Side-chain swaps in an antibody Fv against a STAS domain-containing protein

Target, a STAS domain-containing protein from Thermomonosporaceae: MGSVTPLILEPLAGRPGLKVAGEINVSNRTAWTGTLEQLARSEPEIHLEMSGLRMVDAGGAAAVAVTAQRLTPRGRVVLHDPPPALCRILDLLWPEAAGIEVTGR

Starting Fv: VH: EVQLVESGGGLVQPGGSLRLSCATSGFTFSDASFSWVRQPPGKALEWLGFIYRKVFFYTTEYSASVKGRFSISRDNSQSILYLQMNTLRAEDSATYYCARRFNPEKGKEYWGQGTSVTVSS VL: DIVMTQSPSSLAVSAGEKVTMSCKSSQSVFLGGMPINLLAWYQQKPGQSPKLLIYWASNRASGVPDRFTGSGSGTDFTLTINGVQAEDLAVYYCKQDYKGQTFGGGTKLELK

This is the structural model for those sequences.
């Protein structure tokens, strides 16, 4: 059976970005991608607080990478406490991509 | 042009230690991740471990066959990758390669020429 | 660990013939959320380091001739050489990159 854990996206206070919790998978990929696209249209630097993110698939990781590529060179996506799986997927599929920063651990 | 050149191989007795080097040039070293791979004579390729690039804090992963005995490190100021091999055994005799993580955007994967290690008494 | 099983271990063909070789993984190497199989094929000629031929199961690396075709998904993968040439004499390895990395045992290609 598939996971029933929802994706929770909350705007950050005081800076452009999201607090991201739960799981990113095929059932919520459109919402995830669309939210990042909306932020990227109006914000050069996007912060994603991900300490509550338990799972992300390759499609979810792709949305981060594509958003970062569209923001470069003048902007970037900053990942706060991303799950190790996200970091591995990003390194596998976008190993030298610009516009992604990681903080925390 | 991108280059990786391994060195430091040779003959060593069982139980001994050896450090291999992989000198690199032609790219921004801190932005690249690397693997070590070995091949015993006449046998298949075996992945040994991986070291991540700067964004992922240069963390490492190891195959079960060498975990605890081998360690991967990097000198980002000199653009050199290292493989420290301890408690060597006869089955560690192989050609050792370093390889830069494949980048699909560039369509190439870069390997060194290899350095030979023989563990024998 | 994911085990990679290649078959046959060797084969001999005449120049110009079509060859296929198989690689099977003990677990799926399909990366959920994208149609990507983390499966690569390598060519290794005697005395040389491995050369990447195919990545993500079916994408040719830069400079690889069109006669090399990768296919398959999940656990079952095939490398096809359509019109073998003398320069293709090598051992061919598959590798998964889904969970750590694991190479197959290799398929040695010989010309008759």
């Amino acid at each position: 059976m598939g996971s029933v854990t929802p994706l929770i996206l909350e705007p950050l206070a005081g800076r452009p970005g999201l607090k991201v919790a739960g799981e990113i998978n095929v059932s919520n990929r459109t919402a995830w991608t669309g939210t990042l696209e909306q932020l990227a249209r109006s914000e050069p630097e996007i912060h994603l607080e991900m300490s509550g993110l338990r799972m992300v698939d390759a499609g979810g990781a792709a949305a981060v990478a594509v958003t970062a590529q569209r923001l470069t060179p003048r902007g970037r996506v900053v990942l706060h406490d991303p799950p190790p799986a996200l970091c591995r997927i990003l390194d596998l599929l976008w190993p030298e991509a610009a516009g992604i920063e990681v903080t925390g651990r | 042009e991108v280059q990786l050149v391994e060195s430091g191989g040779g003959l060593v007795q069982p139980g001994g230690s050896l450090r291999l080097s992989c000198a690199t040039s032609g790219f921004t070293f801190s932005d690249a991740s690397f693997s070590w791979v070995r091949q015993p004579p006449g046998k298949a390729l075996e992945w040994l471990g991986f070291i991540y690039r700067k964004v992922f804090f240069y963390t490492t992963e190891y195959s079960a066959s060498v975990k605890g005995r081998f360690s991967i490190s990097r000198d980002n100021s000199q653009s050199i990758l290292y493989l420290q091999m301890n408690t060597l055994r006869a089955e560690d005799s192989a050609t050792y390669y370093c390889a830069r993580r494949f980048n699909p955007e560039k369509g190439k994967e870069y390997w060194g020429q290899g350095t030979s290690v023989t563990v024998s008494s | 660990d994911i085990v990679m099983t290649q078959s046959p271990s060797s084969l001999a063909v005449s120049a110009g013939e079509k060859v296929t070789m198989s690689c099977k993984s003990s677990q799926s190497v399909f990366l959920g959320g994208m149609p990507i199989n983390l499966l690569a094929w390598y060519q290794q000629k005697p005395g040389q380091s491995p050369k990447l031929l195919i990545y993500w199961a079916s994408n040719r690396a830069s400079g690889v001739p069109d006669r090399f075709t990768g296919s398959g998904s999940g656990t079952d993968f095939t490398l096809t050489i359509n019109g073998v040439q003398a320069e293709d004499l090598a051992v061919y390895y598959c590798k998964q990159d889904y969970k750590g990395q694991t190479f197959g045992g290799g398929t040695k290609l010989e010309l008759k």

The target site centred on helical residues Arg88, Asp91, Leu92 and Leu93, followed by a loop bearing Pro95 and Glu96. Ala58 and the strand residue Val102 flanked it. Binder residues are marked VH or VL, unmarked residues are the target's, and numbering is sequential along each chain. All structures and binding outcomes were computed, not measured. Each variant was made from, and compared with, the best design so far, called the parent.

1. VH Y52F and VL I36A replaced a tyrosine lying against Arg88 and Asp91 and an isoleucine touching Leu93. Should both be adopted, the prediction ran, the target would be held more weakly. No reliable pose emerged; losing either the hydroxyl or the hydrophobic bulk may have mattered.

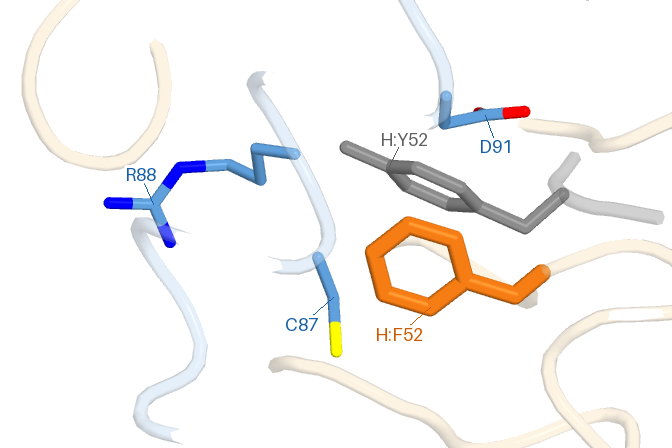
VH Y52F beside Cys87, Arg88 and Asp91, with the old side chain gray, the new orange and target residues blue. These views use one predicted model apiece and draw its polar contacts as dashes; the text goes by what most predictions agree on, which may be fewer bonds.

2. VH F57L removed a ring resting on Val102 and Arg105. With it installed, the variant was a superior predicted binder and became the parent. The leucine met Val102 and Thr103, VH Phe56 reached Leu90, and VH Glu61 paired with Arg88. The smaller side chain perhaps let the loop settle against the strand.

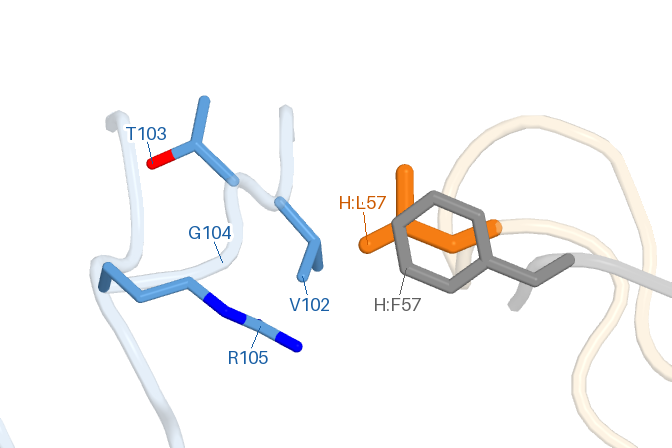
VH F57L beside Val102, Thr103 and Arg105.

3. VL L31I and G32L altered two contacts with Ala58: the leucine's packing and the glycine's backbone hydrogen bond. When they were applied, predicted binding weakened greatly. The complex could not be modelled confidently; the loop may have resisted the new branching or bulk.

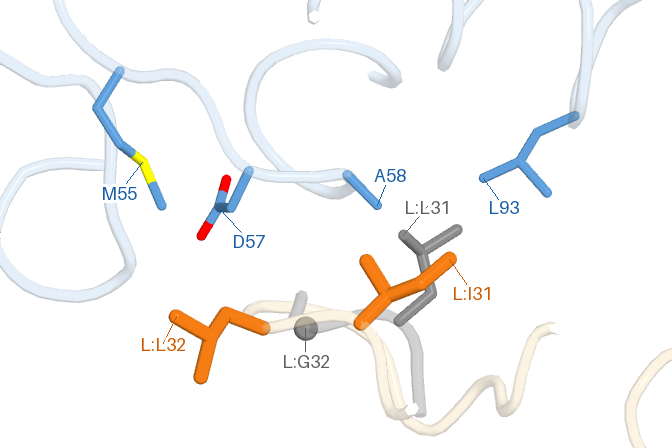
VL L31I and G32L near Asp57, Ala58 and Leu93.

4. VL G32E and M34L replaced that same glycine and a methionine touching Ala58 and Trp94. Under these swaps, the modelled interface became stronger, and both were kept. The glutamate preserved the backbone bond and the leucine touched Ala58, although VH Glu61 lost Arg88. Leucine, being less flexible than methionine, may have packed at lower cost.

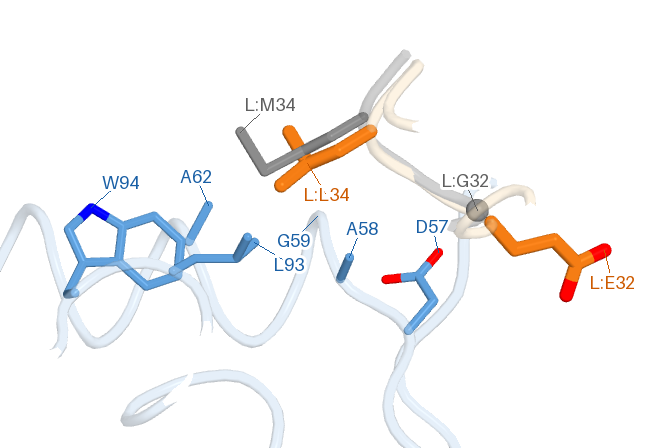
VL G32E and M34L near Ala58, Gly59 and Trp94.

5. VH S33A and R101N replaced a serine hydrogen-bonded to Asp91 and an arginine that formed a salt bridge with it and touched Leu92. Grafting them onto the parent greatly loosened its predicted grip. No dependable pose resulted, plausibly because the Asp91 carboxylate was deprived of two partners.

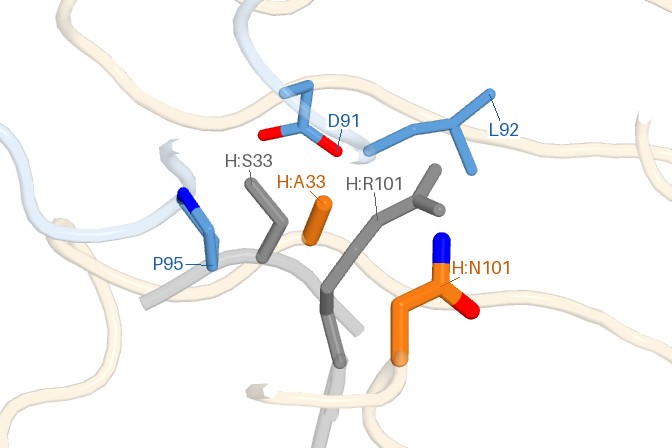
VH S33A and R101N near Asp91, Leu92 and Pro95.

6. VH L57I and VL G33D changed a leucine on Val102 and a glycine grazing Arg29, Asp57 and Gly59. Were they adopted, the target was expected to be held far more weakly. The binding geometry was uncertain. Repulsion from Asp57 was one possible cause, and isoleucine's branching another.

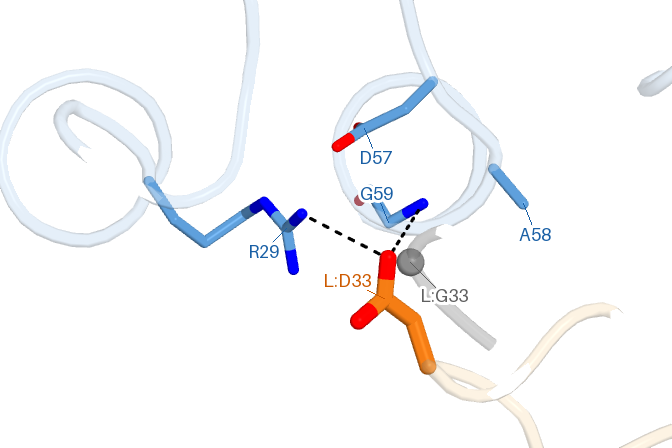
VL G33D near Arg29, Asp57 and Gly59.

7. VH N103D replaced an asparagine that touched Pro95 and hydrogen-bonded to Glu96. With aspartate installed, the Fv was an inferior predicted binder. The new residue made no lasting contact, and VH Arg100 and VH Lys106 lost salt bridges to Glu96, suggesting that the added negative charge repelled it.

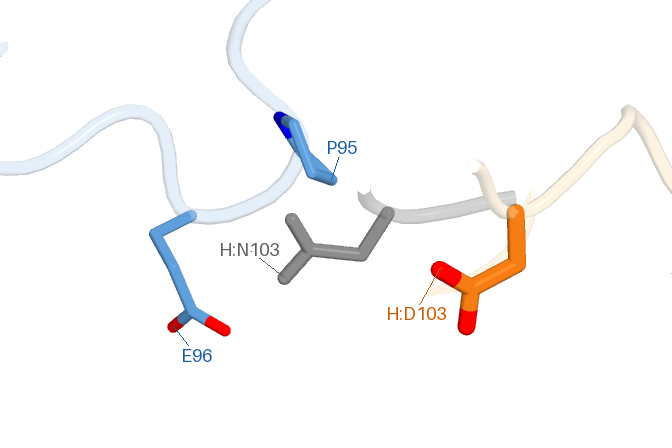
VH N103D beside Pro95 and Glu96.

8. VH L57H and VL D97Q replaced the leucine on Val102 and an aspartate that touched Leu92 and held Arg88 by a salt bridge and a backbone hydrogen bond. When they were applied, predicted binding strengthened greatly, giving a new parent. Histidine kept the packing and added a hydrogen bond to the Val102 backbone, glutamine gave up only the salt bridge, and VH Arg53 reached Glu96. The new bond or the easier burial of a neutral amide may have helped; neither swap was tested alone.

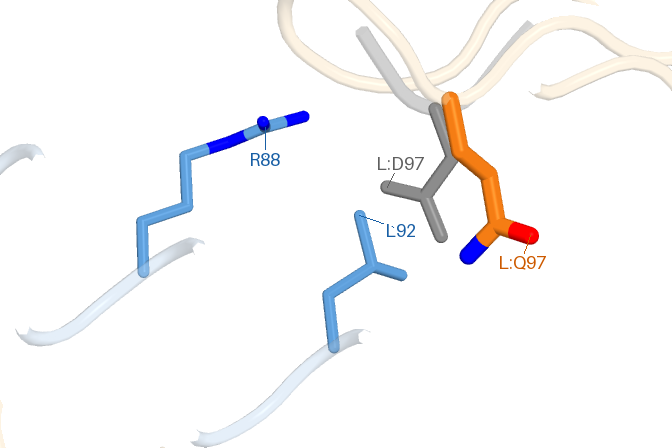
VL D97Q beside Arg88 and Leu92.

9. VH D31F and E105D changed residues that only brushed Glu96 and Gln69, respectively. Under these swaps, the computed interface became far weaker. The phenylalanine grazed Pro95 and Glu96, while the shorter acid had no stable contact. These small changes did not explain the loss.

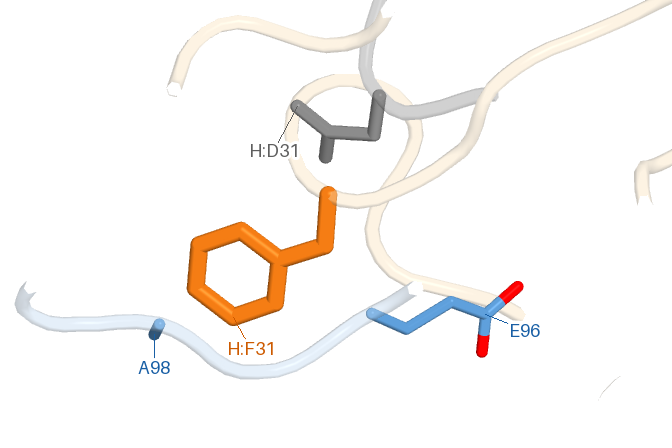
VH D31F near Glu96 and Ala98.

10. VH Y52K and VL L31F replaced the tyrosine on Arg88 and Asp91 and a leucine on Ala58. Grafting them onto the parent loosened its modelled grip sharply. Lysine found no steady partner, phenylalanine lay against Arg88, Ile89 and Leu92, and Asp91 lost its bonds to VH Ser33 and VH Arg53. The Fv had apparently shifted at the expense of its polar contacts.

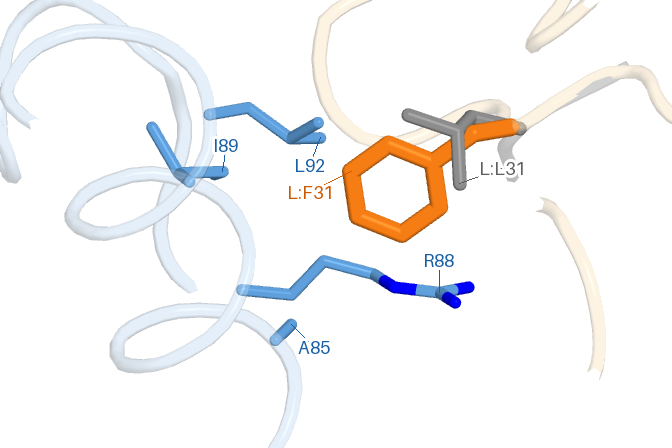
VL L31F near Arg88, Ile89 and Leu92, with the parent laid onto the new pose.

11. VL E32G restored glycine where glutamate made a backbone hydrogen bond to Ala58. Should it be adopted, the target was predicted to be held about as tightly, and the parent was retained. The bond persisted, needing no side chain. This suggested that VL M34L had supplied the gain in variant 4.

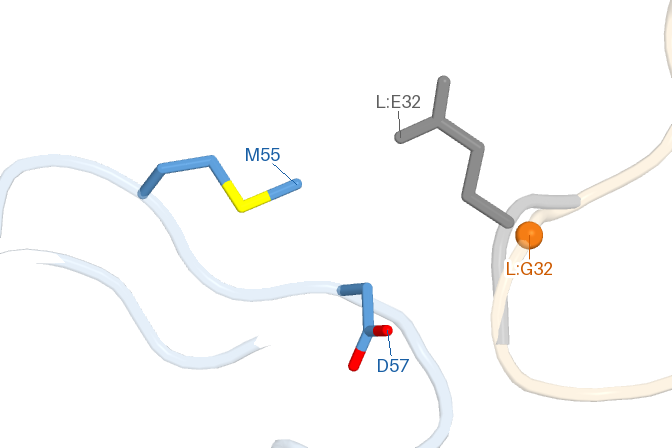
VL E32G near Met55 and Asp57.

12. VH F50K and VL Q97Y replaced a phenylalanine skimming Asp91 and the glutamine on Arg88 and Leu92. With both installed, the variant was a far inferior predicted binder. Lysine formed a salt bridge with Asp91, but tyrosine scarcely reached Arg88 or Leu92, and VL Leu38 lost Leu92. The new ion pair seemingly could not repay the lost hydrogen bond and packing.

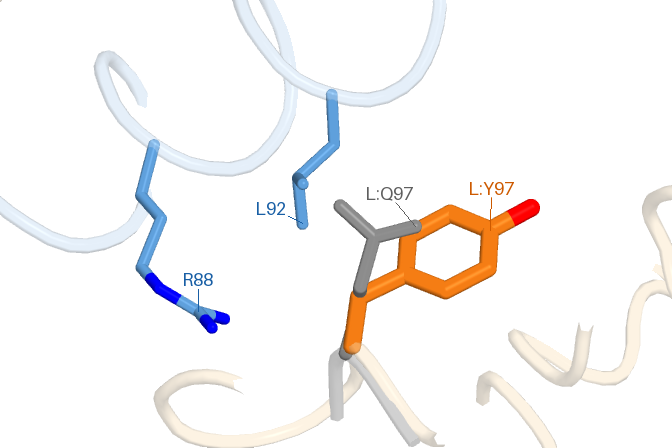
VL Q97Y beside Arg88 and Leu92.

13. VH R53Y removed an arginine that paired with Asp91, bonded to the Trp94 and Ala97 backbones, and lay along Pro95 and Glu96. When it was applied, computed binding weakened greatly. Tyrosine retained only the Glu96 and Ala97 contacts, and packing elsewhere on Arg88, Asp91 and Val102 lapsed. Arginine's charge and multiple hydrogen-bond donors probably organised this region.

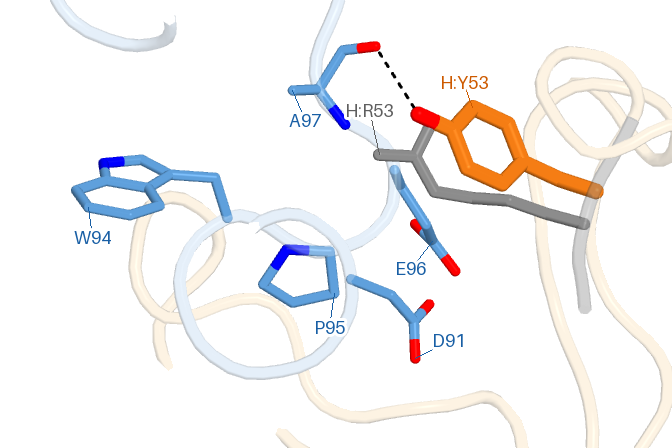
VH R53Y beside Asp91, Trp94, Pro95, Glu96 and Ala97.

14. VH P104I and VL L38F enlarged residues resting on Pro95 and Leu92, respectively. Under these swaps, the predicted interface became much weaker. No trustworthy pose was found; lost proline rigidity or crowding at Leu92 could have been responsible.

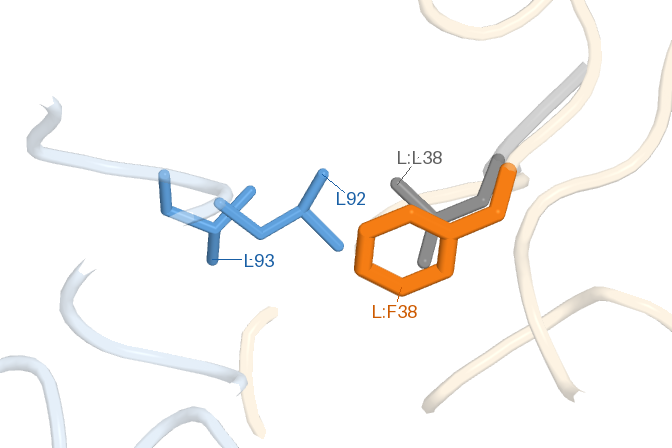
VL L38F near Leu92 and Leu93, laid onto the parent's pose.

15. VH P104R changed only the proline on Pro95. Grafting it onto the parent greatly loosened the expected grip. The new arginine made no consistent contact, VH Arg53 stopped packing against Glu96, and VH Arg101 left Pro95. Proline probably both fitted this surface and shaped its own loop.

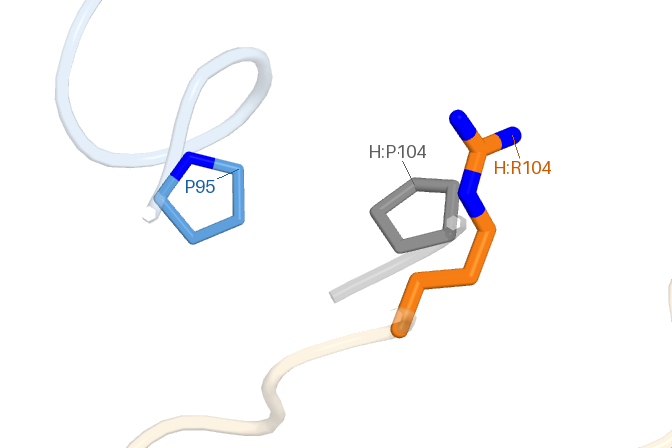
VH P104R beside Pro95.

16. VH D31H and VL G33W replaced the aspartate brushing Glu96 and the glycine near Arg29, Asp57 and Gly59. Were they adopted, the target was predicted to be held far more weakly. The pose was unresolved. As in variant 6, the glycine position may have lacked room for a side chain, although neither variant isolated it.

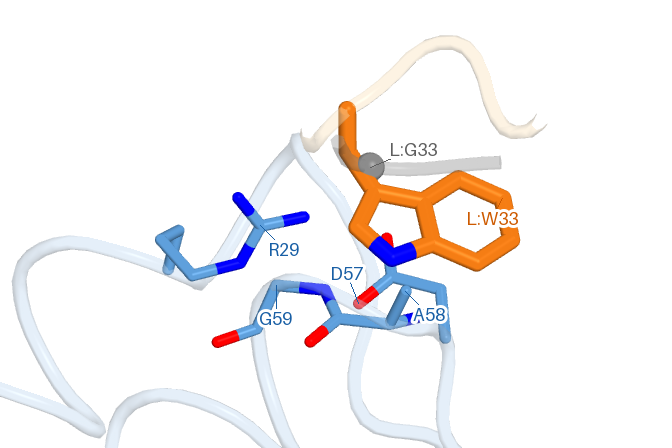
VL G33W near Arg29, Asp57 and Gly59, laid onto the parent's pose.

17. VH R101V and VL E32F replaced the arginine spanning Asp91, Leu92 and Pro95 and the glutamate bonded to Ala58. With these installed, the Fv was modelled as a far inferior binder, with no reliable pose. Valine could not form a salt bridge with Asp91, a likely cause, though the added ring may have contributed.

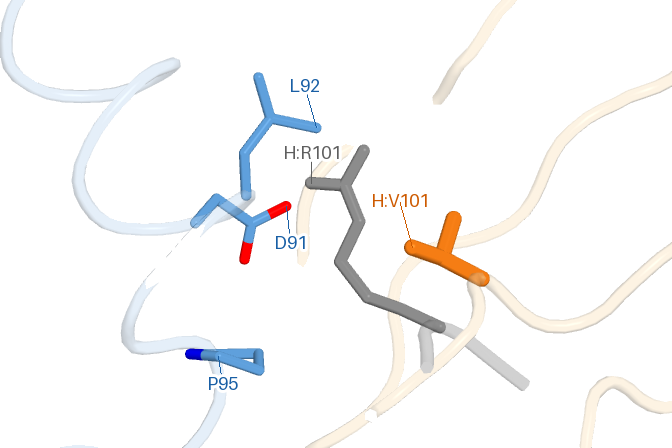
VH R101V near Asp91, Leu92 and Pro95.

18. VH S33Y and VL L38F put rings in place of the serine bonded to Asp91 and the leucine on Leu92. When they were applied, predicted binding weakened greatly. The Fv could not be placed confidently; either ring may have crowded the helix.

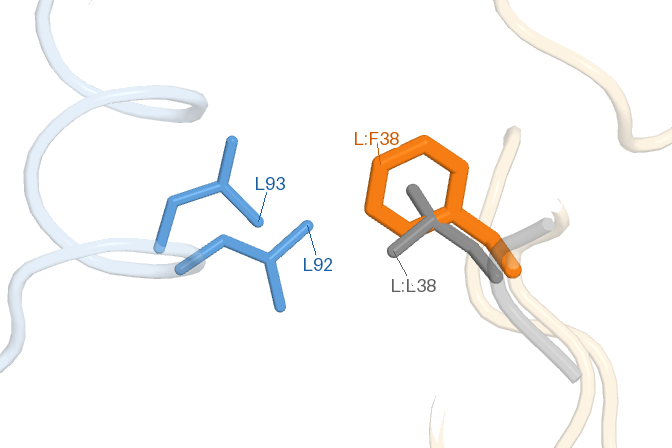
VL L38F near Leu92 and Leu93, laid onto the parent's pose.

Variant 8 was the best overall, carrying VH F57H and VL G32E, M34L and D97Q. Its interface was modelled confidently, and its predicted binding was far better than that of the starting Fv.

Final Fv: VH: EVQLVESGGGLVQPGGSLRLSCATSGFTFSDASFSWVRQPPGKALEWLGFIYRKVFHYTTEYSASVKGRFSISRDNSQSILYLQMNTLRAEDSATYYCARRFNPEKGKEYWGQGTSVTVSS VL: DIVMTQSPSSLAVSAGEKVTMSCKSSQSVFLEGLPINLLAWYQQKPGQSPKLLIYWASNRASGVPDRFTGSGSGTDFTLTINGVQAEDLAVYYCKQQYKGQTFGGGTKLELK

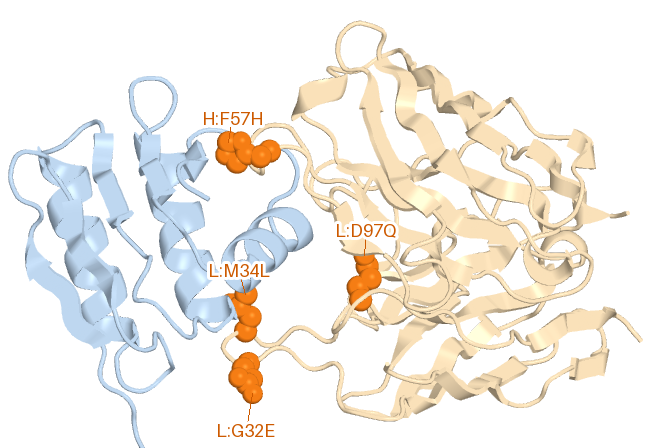
The final complex, with the target pale blue, the binder pale orange and side chains differing from the start as orange spheres.

The predictions favored a binder that surrounded Asp91 with a small hydrogen-bond donor at VH 33 and arginines at VH 53 and VH 101, with VH Tyr52 and VH Phe56 packed alongside. The following target loop suited VH Pro104 against Pro95, and VH Arg100 and a neutral VH Asn103 near Glu96. VL Leu38 covered Leu92, while VL Ile36 and VL Trp56 covered Leu93.

Predicted gains came with leucine or histidine at VH 57 against Val102, the histidine together with glutamine at VL 97, and probably with leucine at VL 34 against Ala58. VL 32 bound through its backbone and accepted glycine or glutamate. The predictions disfavored removing partners of Asp91, adding an acid beside Glu96 or replacing VH Pro104. On the less certain evidence of paired swaps, they also disfavored altering VL Leu31 or VL Gly33, or placing aromatic rings at VH 33, VL 38 or VL 97.